# Exploring a nanobody's interface with a bacterial plasmid stabilization protein

The target is a bacterial plasmid stabilization protein: MNYAARWQLVVDRDVHKTLQRFPKKDADRILSAIAEMATNPYSGDVSKMRGEREVWRRRVGPYRIFYEVLLPQRTVHIFRLVRRTSTTY

The starting binder is a nanobody (VHH): QVQLVESGGGMVQPGGSLRLSCAASGFTFSDYGMSWVRRAPGKGPEWVSYIYEGRSFTLYADSVKGRFTISRDNAKNTLYLQMNSLKPEDTALYYCARNRDFPTKIDYWGQGTQVTVSS

Predicted starting complex, target first:
Amino acid sequence: MNYAARWQLVVDRDVHKTLQRFPKKDADRILSAIAEMATNPYSGDVSKMRGEREVWRRRVGPYRIFYEVLLPQRTVHIFRLVRRTSTTY
Amino acid sequence: QVQLVESGGGMVQPGGSLRLSCAASGFTFSDYGMSWVRRAPGKGPEWVSYIYEGRSFTLYADSVKGRFTISRDNAKNTLYLQMNSLKPEDTALYYCARNRDFPTKIDYWGQGTQVTVSS
Repeated sequence: MNYAARWQLVVDRDVHKTLQRFPKKDADRILSAIAEMATNPYSGDVSKMRGEREVWRRRVGPYRIFYEVLLPQRTVHIFRLVRRTSTTY
Repeated sequence: QVQLVESGGGMVQPGGSLRLSCAASGFTFSDYGMSWVRRAPGKGPEWVSYIYEGRSFTLYADSVKGRFTISRDNAKNTLYLQMNSLKPEDTALYYCARNRDFPTKIDYWGQGTQVTVSS
């Protein structure tokens, strides 16, 4: 069995706790998006953040998932989850 | 220490149903995602299904979608797999597994319960 063809996910505990505070439907959408990263961390509505590291942001409705792609380890580290507040005006 | 004890396996005809159970002890069950993994004769392990600690989010392998339902009862520290419309290719040793990380990293699993589907 070749594990090199799949990405390992590491989800920070604070992200797990934040998910439990969101409505179930929204939490399920976010979890589905995170699960897709095990297959392809670059799919979906994603943007690479400025800087030296492979830090990315994925949009899911009003939510933003921040993650780092660790190529040598074939690992995606999900370290931050926020709900965007409106800043119109 | 973590213990996972599977039960509910057996022999069944194609098209039949079985319900697997897994009794968990030695850890805070509600803090962990859980998986079912199976090993068919002569093959390596195949992930079957995952359920998040919150109970509302589940994942299934394509081969079992629409036929298998994973569930959990955090008050009873028990994981379940309802298997309907069973096929001969579902014949395998089924393991209850605890996920360290969502959804791919497993750190403990039990001894397994045998499911045999044959006419």

The site combines a helical surface of the target with a neighboring strand. In the binder's CDR2 loop, Tyr52 meets target His16 and Leu31, while Phe57 lies against the helix around Leu31. In CDR3, Phe102 spans helix and strand, and Pro103 rests on target Leu9. Numbering is sequential along each chain and follows no antibody scheme.

All structures here are computed, and each effect reflects a prediction model's assessment of the interface rather than a measurement. Each variant is compared with the baseline, meaning the best design up to that point.

## Phe57Asn

Replacing Phe57 in CDR2 with asparagine is predicted to be deleterious. The phenyl ring covers target Asp28, Leu31 and Ser32, and with asparagine the nanobody cannot be placed reliably. A small polar amide is probably a poor substitute for that broad nonpolar surface.

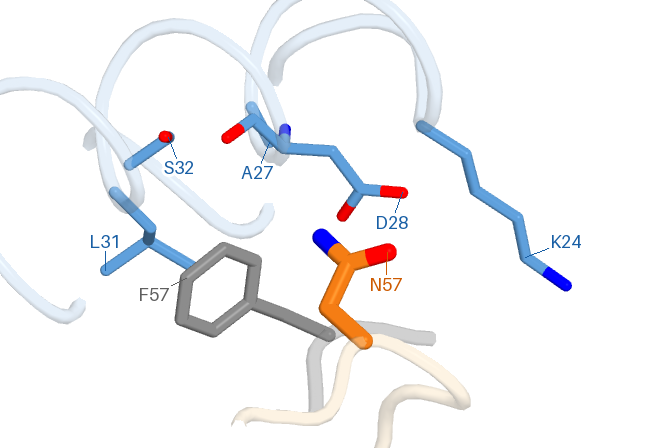
Phe57Asn laid onto the baseline pose, with the old side chain in gray, the new one in orange, and target residues including Asp28, Leu31 and Ser32 in blue. Only one of the repeated predictions is pictured each time, with dashes for its possible hydrogen bonds; a bond that most other predictions lack is treated as absent in the text.

## Thr104Arg

In CDR3, Thr104Arg is predicted to be neutral. The threonine has no consistent contact with the target, so there is little to lose. Arginine brings its positive charge near that of target Arg6 and gains no favorable partner. Threonine stays.

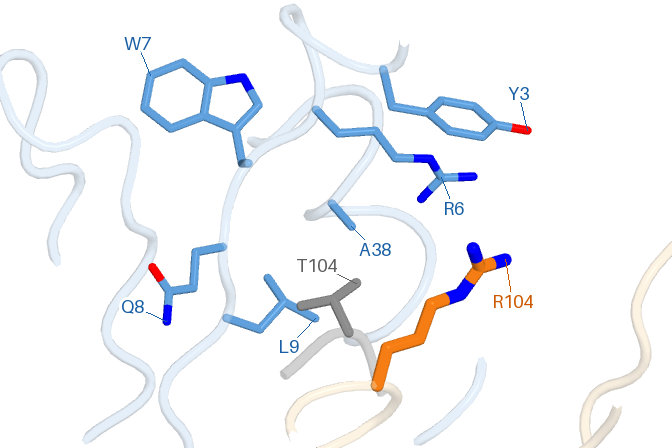
Thr104Arg beside target Arg6, Trp7, Gln8 and Leu9.

## Phe102Trp

The prediction for Phe102Trp, also in CDR3, is deleterious. Phenylalanine sits in a hydrophobic patch formed by target Leu9, Val11, Leu31, Ile34 and Ala35, whereas tryptophan leaves the binding mode uncertain. The larger ring system may not fit between strand and helix.

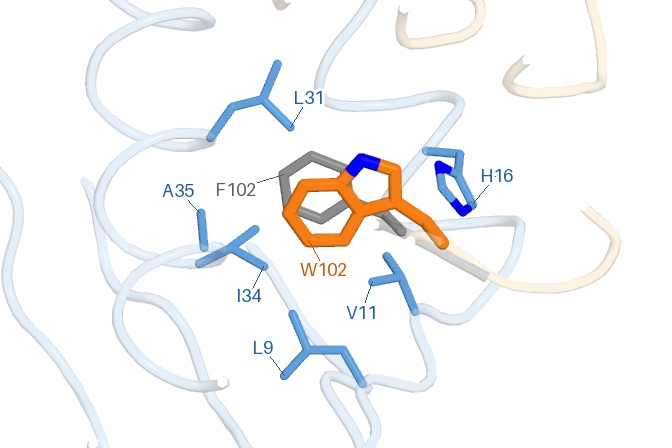
Phe102Trp among target Leu9, Val11, Leu31, Ile34 and Ala35.

## Tyr52Gln

Glutamine in place of CDR2's Tyr52 is predicted to be deleterious. Tyrosine hydrogen-bonds to target His16 while pressing against His16 and Leu31, and the variant yields no dependable complex. Glutamine can also form hydrogen bonds, which suggests that the ring's shape or reach matters.

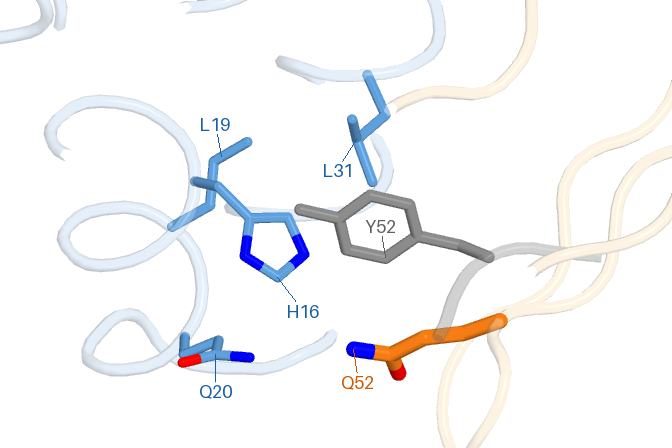
Tyr52Gln with target His16, Leu19, Gln20 and Leu31.

## Phe57Leu

Phe57Leu has a deleterious predicted effect. The ring's fit over target Asp28, Leu31 and Ser32 gives way to an uncertain placement of the binder. Since leucine is also nonpolar, hydrophobicity alone seems insufficient here.

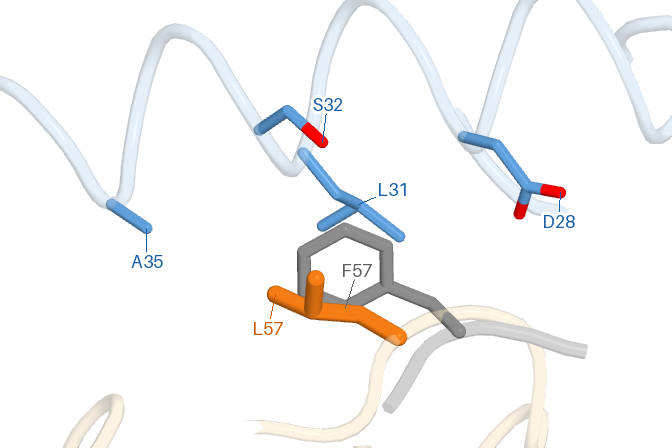
Phe57Leu next to target Asp28, Leu31, Ser32 and Ala35.

## Thr104Asn

Asparagine at binder position 104 is predicted to be neutral. Where threonine has no steady partner, the amide just grazes target Trp7 and Leu9. Such light contact apparently adds little, and Thr104Asn is not kept.

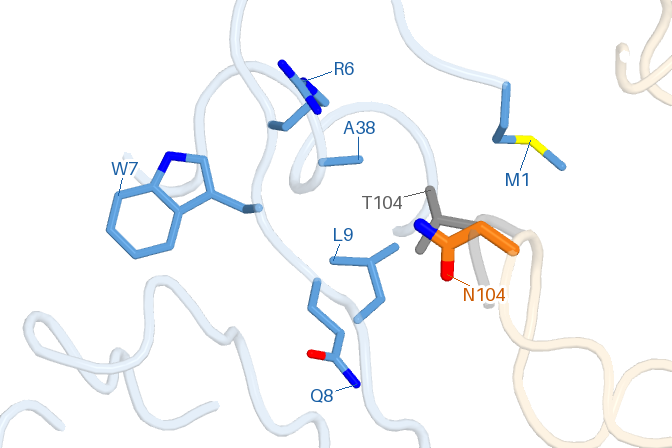
Thr104Asn near target Trp7, Gln8 and Leu9.

## Ser56Tyr

The CDR2 replacement Ser56Tyr comes out neutral in the prediction. Serine brushes target Lys24 and Asp28, while tyrosine settles against Lys24. Aromatic rings often lie well along lysine side chains, but this contact brings no clear advantage, so serine remains.

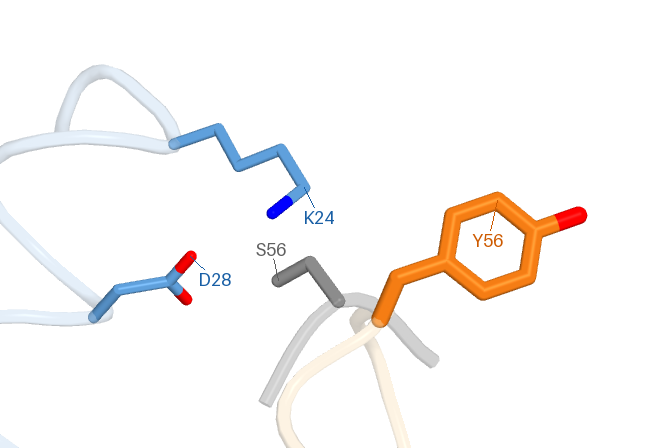
Ser56Tyr alongside target Lys24 and Asp28.

## Leu59Ile

Leu59Ile, further along CDR2, is predicted to be neutral. Both isomers only skim target Ala35, so moving the side chain's branch point probably changes little at the interface. The baseline keeps leucine.

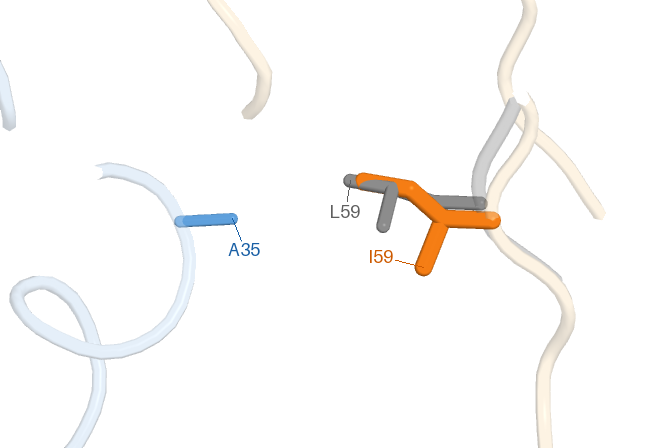
Leu59Ile and target Ala35.

## Tyr52Asp

A deleterious effect is predicted for Tyr52Asp. Tyrosine's packing on target His16 and Leu31, with its hydrogen bond to His16, is replaced by no trustworthy arrangement. Aspartate is probably too short to do the same job, and its charge would suit the nonpolar Leu31 poorly.

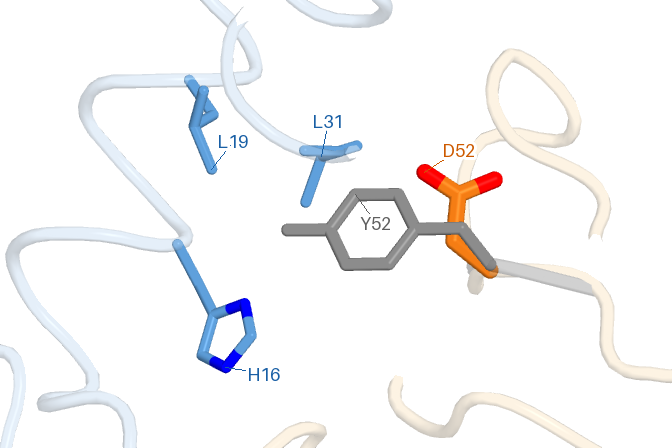
Tyr52Asp laid onto the baseline pose, with target His16, Leu19 and Leu31.

## Pro103Phe

In CDR3, Pro103Phe is predicted to be strongly beneficial. Proline contacts only target Leu9, whereas phenylalanine keeps that contact and reaches Ala35 and Ala38 on the helix. The small alanine side chains plausibly leave a shallow nonpolar surface for a ring to cover.

The nanobody also shifts: its Asp101 now lies against target Val10, and its Thr104 both packs against and hydrogen-bonds to target Gln8. Part of the gain may come from this closer engagement of the strand. Pro103Phe joins the baseline.

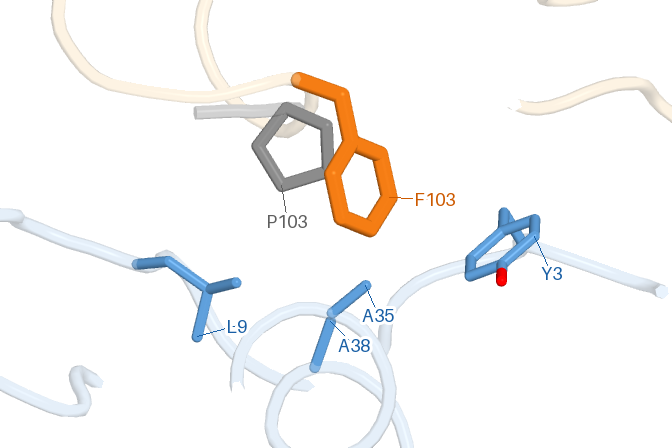
Pro103Phe with target Tyr3, Leu9, Ala35 and Ala38.

## Lys105Asn

Lys105Asn, in the same loop, is predicted to be beneficial. Lysine hardly reaches target Gln8, but asparagine hydrogen-bonds to Gln8 and to the backbone of target Leu9. A short amide, able to both donate and accept, is well suited to an exposed strand. Binder Thr104 loses its own hydrogen bond to Gln8, apparently an affordable trade. The baseline now carries Pro103Phe/Lys105Asn.

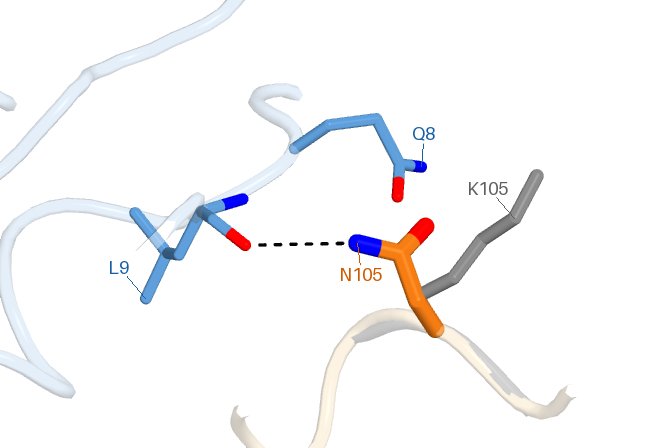
Lys105Asn beside target Gln8 and Leu9.

## Phe57Met

The prediction for Phe57Met is strongly deleterious. Methionine retains contact with target Asp28 and Leu31 but not Ser32. Elsewhere, binder Glu53 gains a hydrogen bond to target His16, while binder Phe103 comes away from target Leu9. A flexible chain may seat the nanobody less well than a rigid ring, with consequences that extend to CDR3.

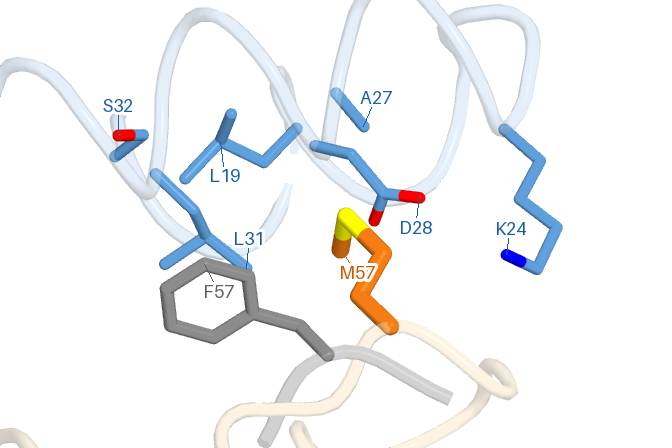
Phe57Met near target Asp28, Leu31 and Ser32.

## Phe57Asn, revisited

On the current baseline, Phe57Asn is predicted to be strongly deleterious. Without the ring over target Asp28, Leu31 and Ser32, the complex is again poorly defined. The added CDR3 contacts do not seem able to compensate for this loss in CDR2.

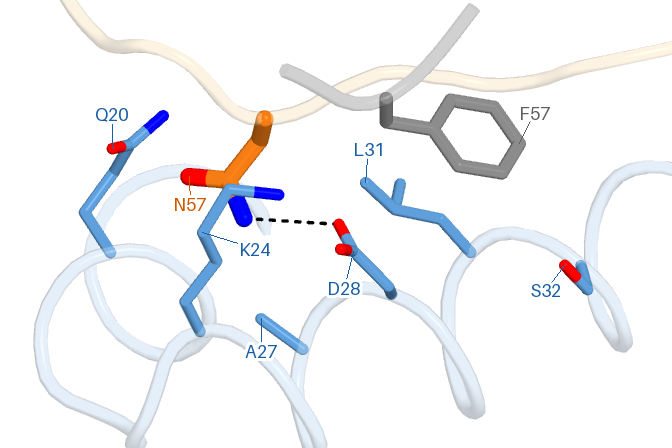
Phe57Asn with target Lys24, Asp28, Leu31 and Ser32.

## Glu53Pro

Glu53Pro in CDR2 has a neutral predicted effect. Glutamate makes only glancing contact with target His16 and Gln20, and proline has no lasting contact at all. Binder Asp101 picks up a hydrogen bond to the backbone of target Val11, with no clear net benefit. Glutamate is retained.

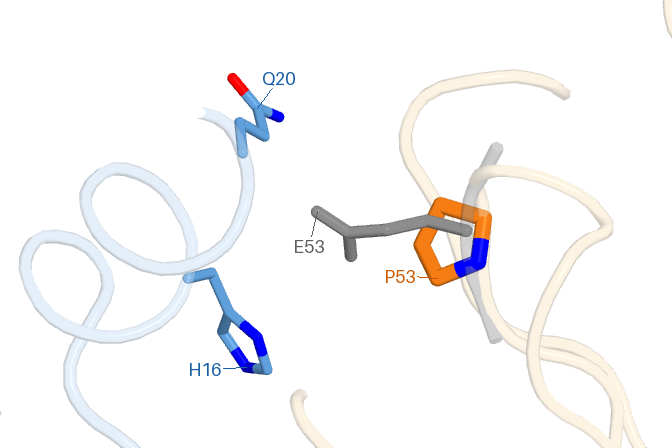
Glu53Pro next to target His16 and Gln20.

## Tyr52Leu

Exchanging Tyr52 for leucine is predicted to be strongly deleterious. Leucine touches target His16 and Gln20, but gives up the hydrogen bond to His16 and the packing against Leu31. Together with the glutamine and aspartate results, this suggests that the position benefits from tyrosine's combination of ring and hydroxyl.

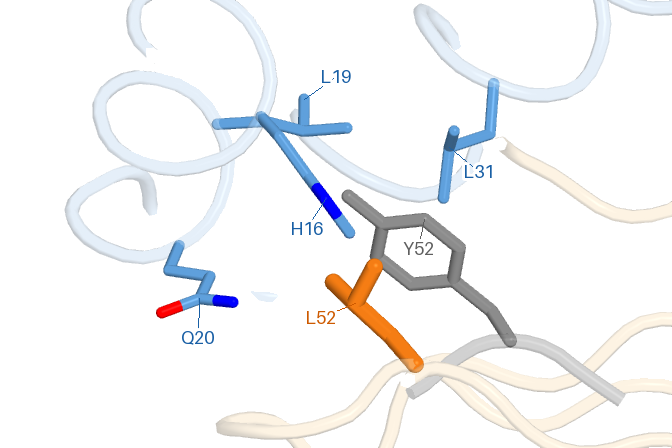
Tyr52Leu among target His16, Leu19, Gln20 and Leu31.

## Phe57Leu, revisited

Against the current baseline, a strongly deleterious effect is predicted for Phe57Leu. Leucine holds on to target Leu31 but loses Asp28 and Ser32. As with methionine and asparagine, the likely shortcoming is the lack of a flat face wide enough to cover this stretch of helix.

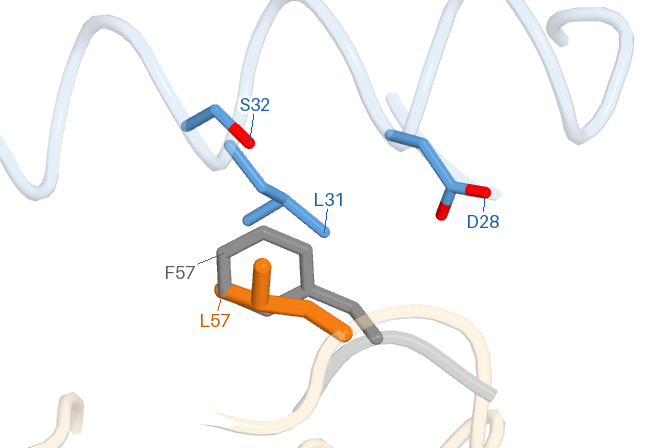
Phe57Leu alongside target Asp28, Leu31 and Ser32.

## Thr104Tyr

Thr104Tyr is predicted to be strongly deleterious. In this baseline, threonine nestles against target Gln8 and Leu9 and hydrogen-bonds to the Leu9 backbone. With tyrosine, no reliable docking emerges, perhaps because the bulky ring crowds the strand.

The neutral arginine and asparagine replacements were made when Thr104 had no steady contact. The position may have become more selective since then, although both the side chain and the background differ between these variants.

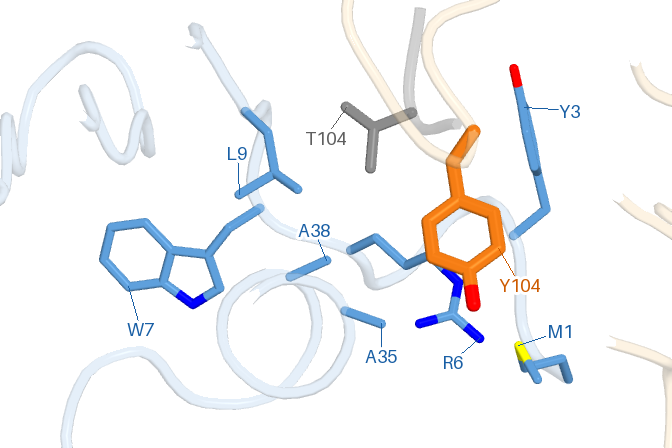
Thr104Tyr with target Tyr3, Arg6, Trp7 and Leu9.

## Arg100Tyr

For Arg100Tyr in CDR3, the predicted effect is deleterious. Arginine lightly touches target Val10, tyrosine finds no consistent partner, and binder Asp101 gains a hydrogen bond to the backbone of target Val11. These small contact changes do not explain the result.

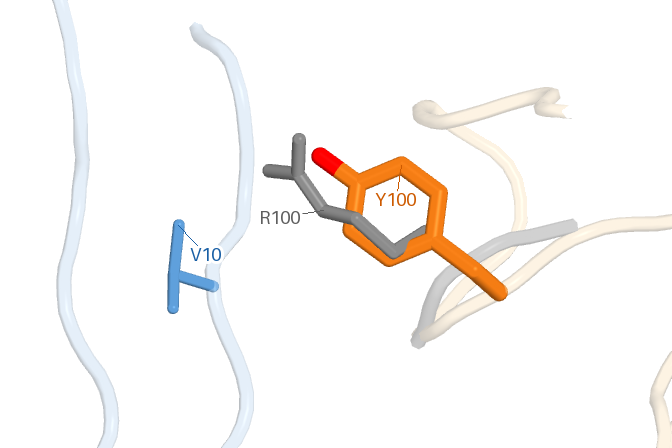
Arg100Tyr near target Val10.

## Phe103Met

Methionine in place of Phe103 is predicted to be strongly deleterious. It still meets target Leu9 and Ala35 but no longer Ala38. Hydrogen bonds also disappear between the binder's Asp101 backbone and target His16, and between binder Asn105 and the target's Leu9 backbone. The ring may therefore help position the surrounding loop as well as cover the helix.

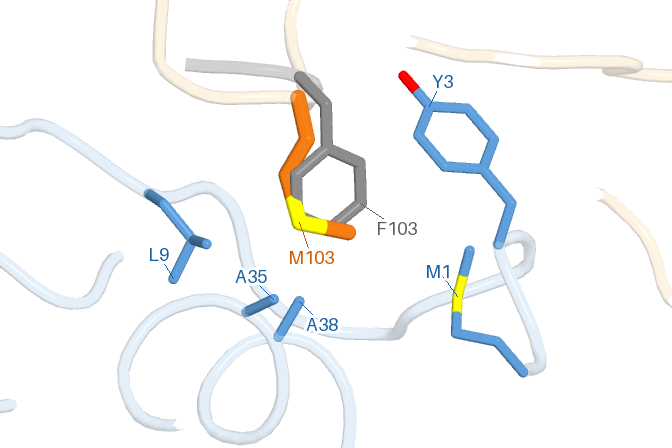
Phe103Met beside target Leu9, Ala35 and Ala38.

## The resulting design

The best design overall is Pro103Phe/Lys105Asn: QVQLVESGGGMVQPGGSLRLSCAASGFTFSDYGMSWVRRAPGKGPEWVSYIYEGRSFTLYADSVKGRFTISRDNAKNTLYLQMNSLKPEDTALYYCARNRDFFTNIDYWGQGTQVTVSS

Together, these replacements are predicted to be strongly beneficial relative to the start, and the interface is modelled with confidence. Around the central contacts, binder Arg55 hydrogen-bonds to the backbone of target Leu19, binder Ser56 hydrogen-bonds to target Lys24, and the nanobody's framework Trp47 rests against target Tyr3.

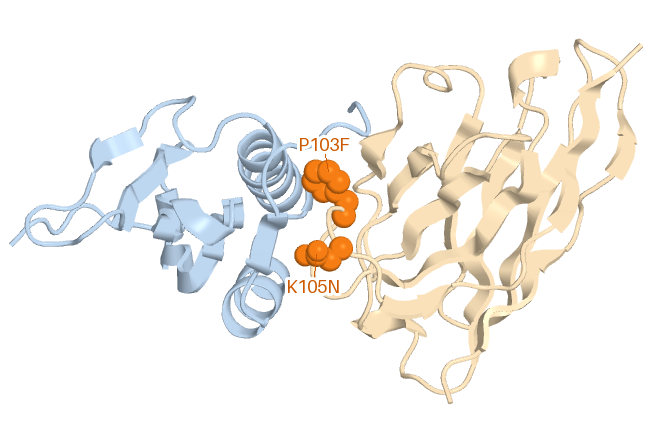
The whole final complex, with the target in pale blue, the binder in pale orange, and the Pro103Phe/Lys105Asn side chains as orange spheres.

## What this target wants from a binder

The predictions favor well-fitted aromatic rings against the target's helices. In CDR2, that means tyrosine at 52, packing on target Leu31 and hydrogen-bonding to His16, and phenylalanine at 57, covering target Asp28, Leu31 and Ser32. In CDR3, it means phenylalanine at 102 for the hydrophobic patch between strand and helix, and at 103 to bridge target Leu9, Ala35 and Ala38.

Along the target strand at Gln8 and Leu9, the predictions favor compact polar residues that can hydrogen-bond to the backbone: threonine at binder position 104 and asparagine at 105.

They disfavor trading the rings at binder positions 52, 57 and 103 for the nonaromatic residues tried, enlarging Phe102 to tryptophan, or placing tyrosine at 100 or 104. Binder positions 53, 56 and 59 each tolerate the replacement tested, but offer no predicted gain from it.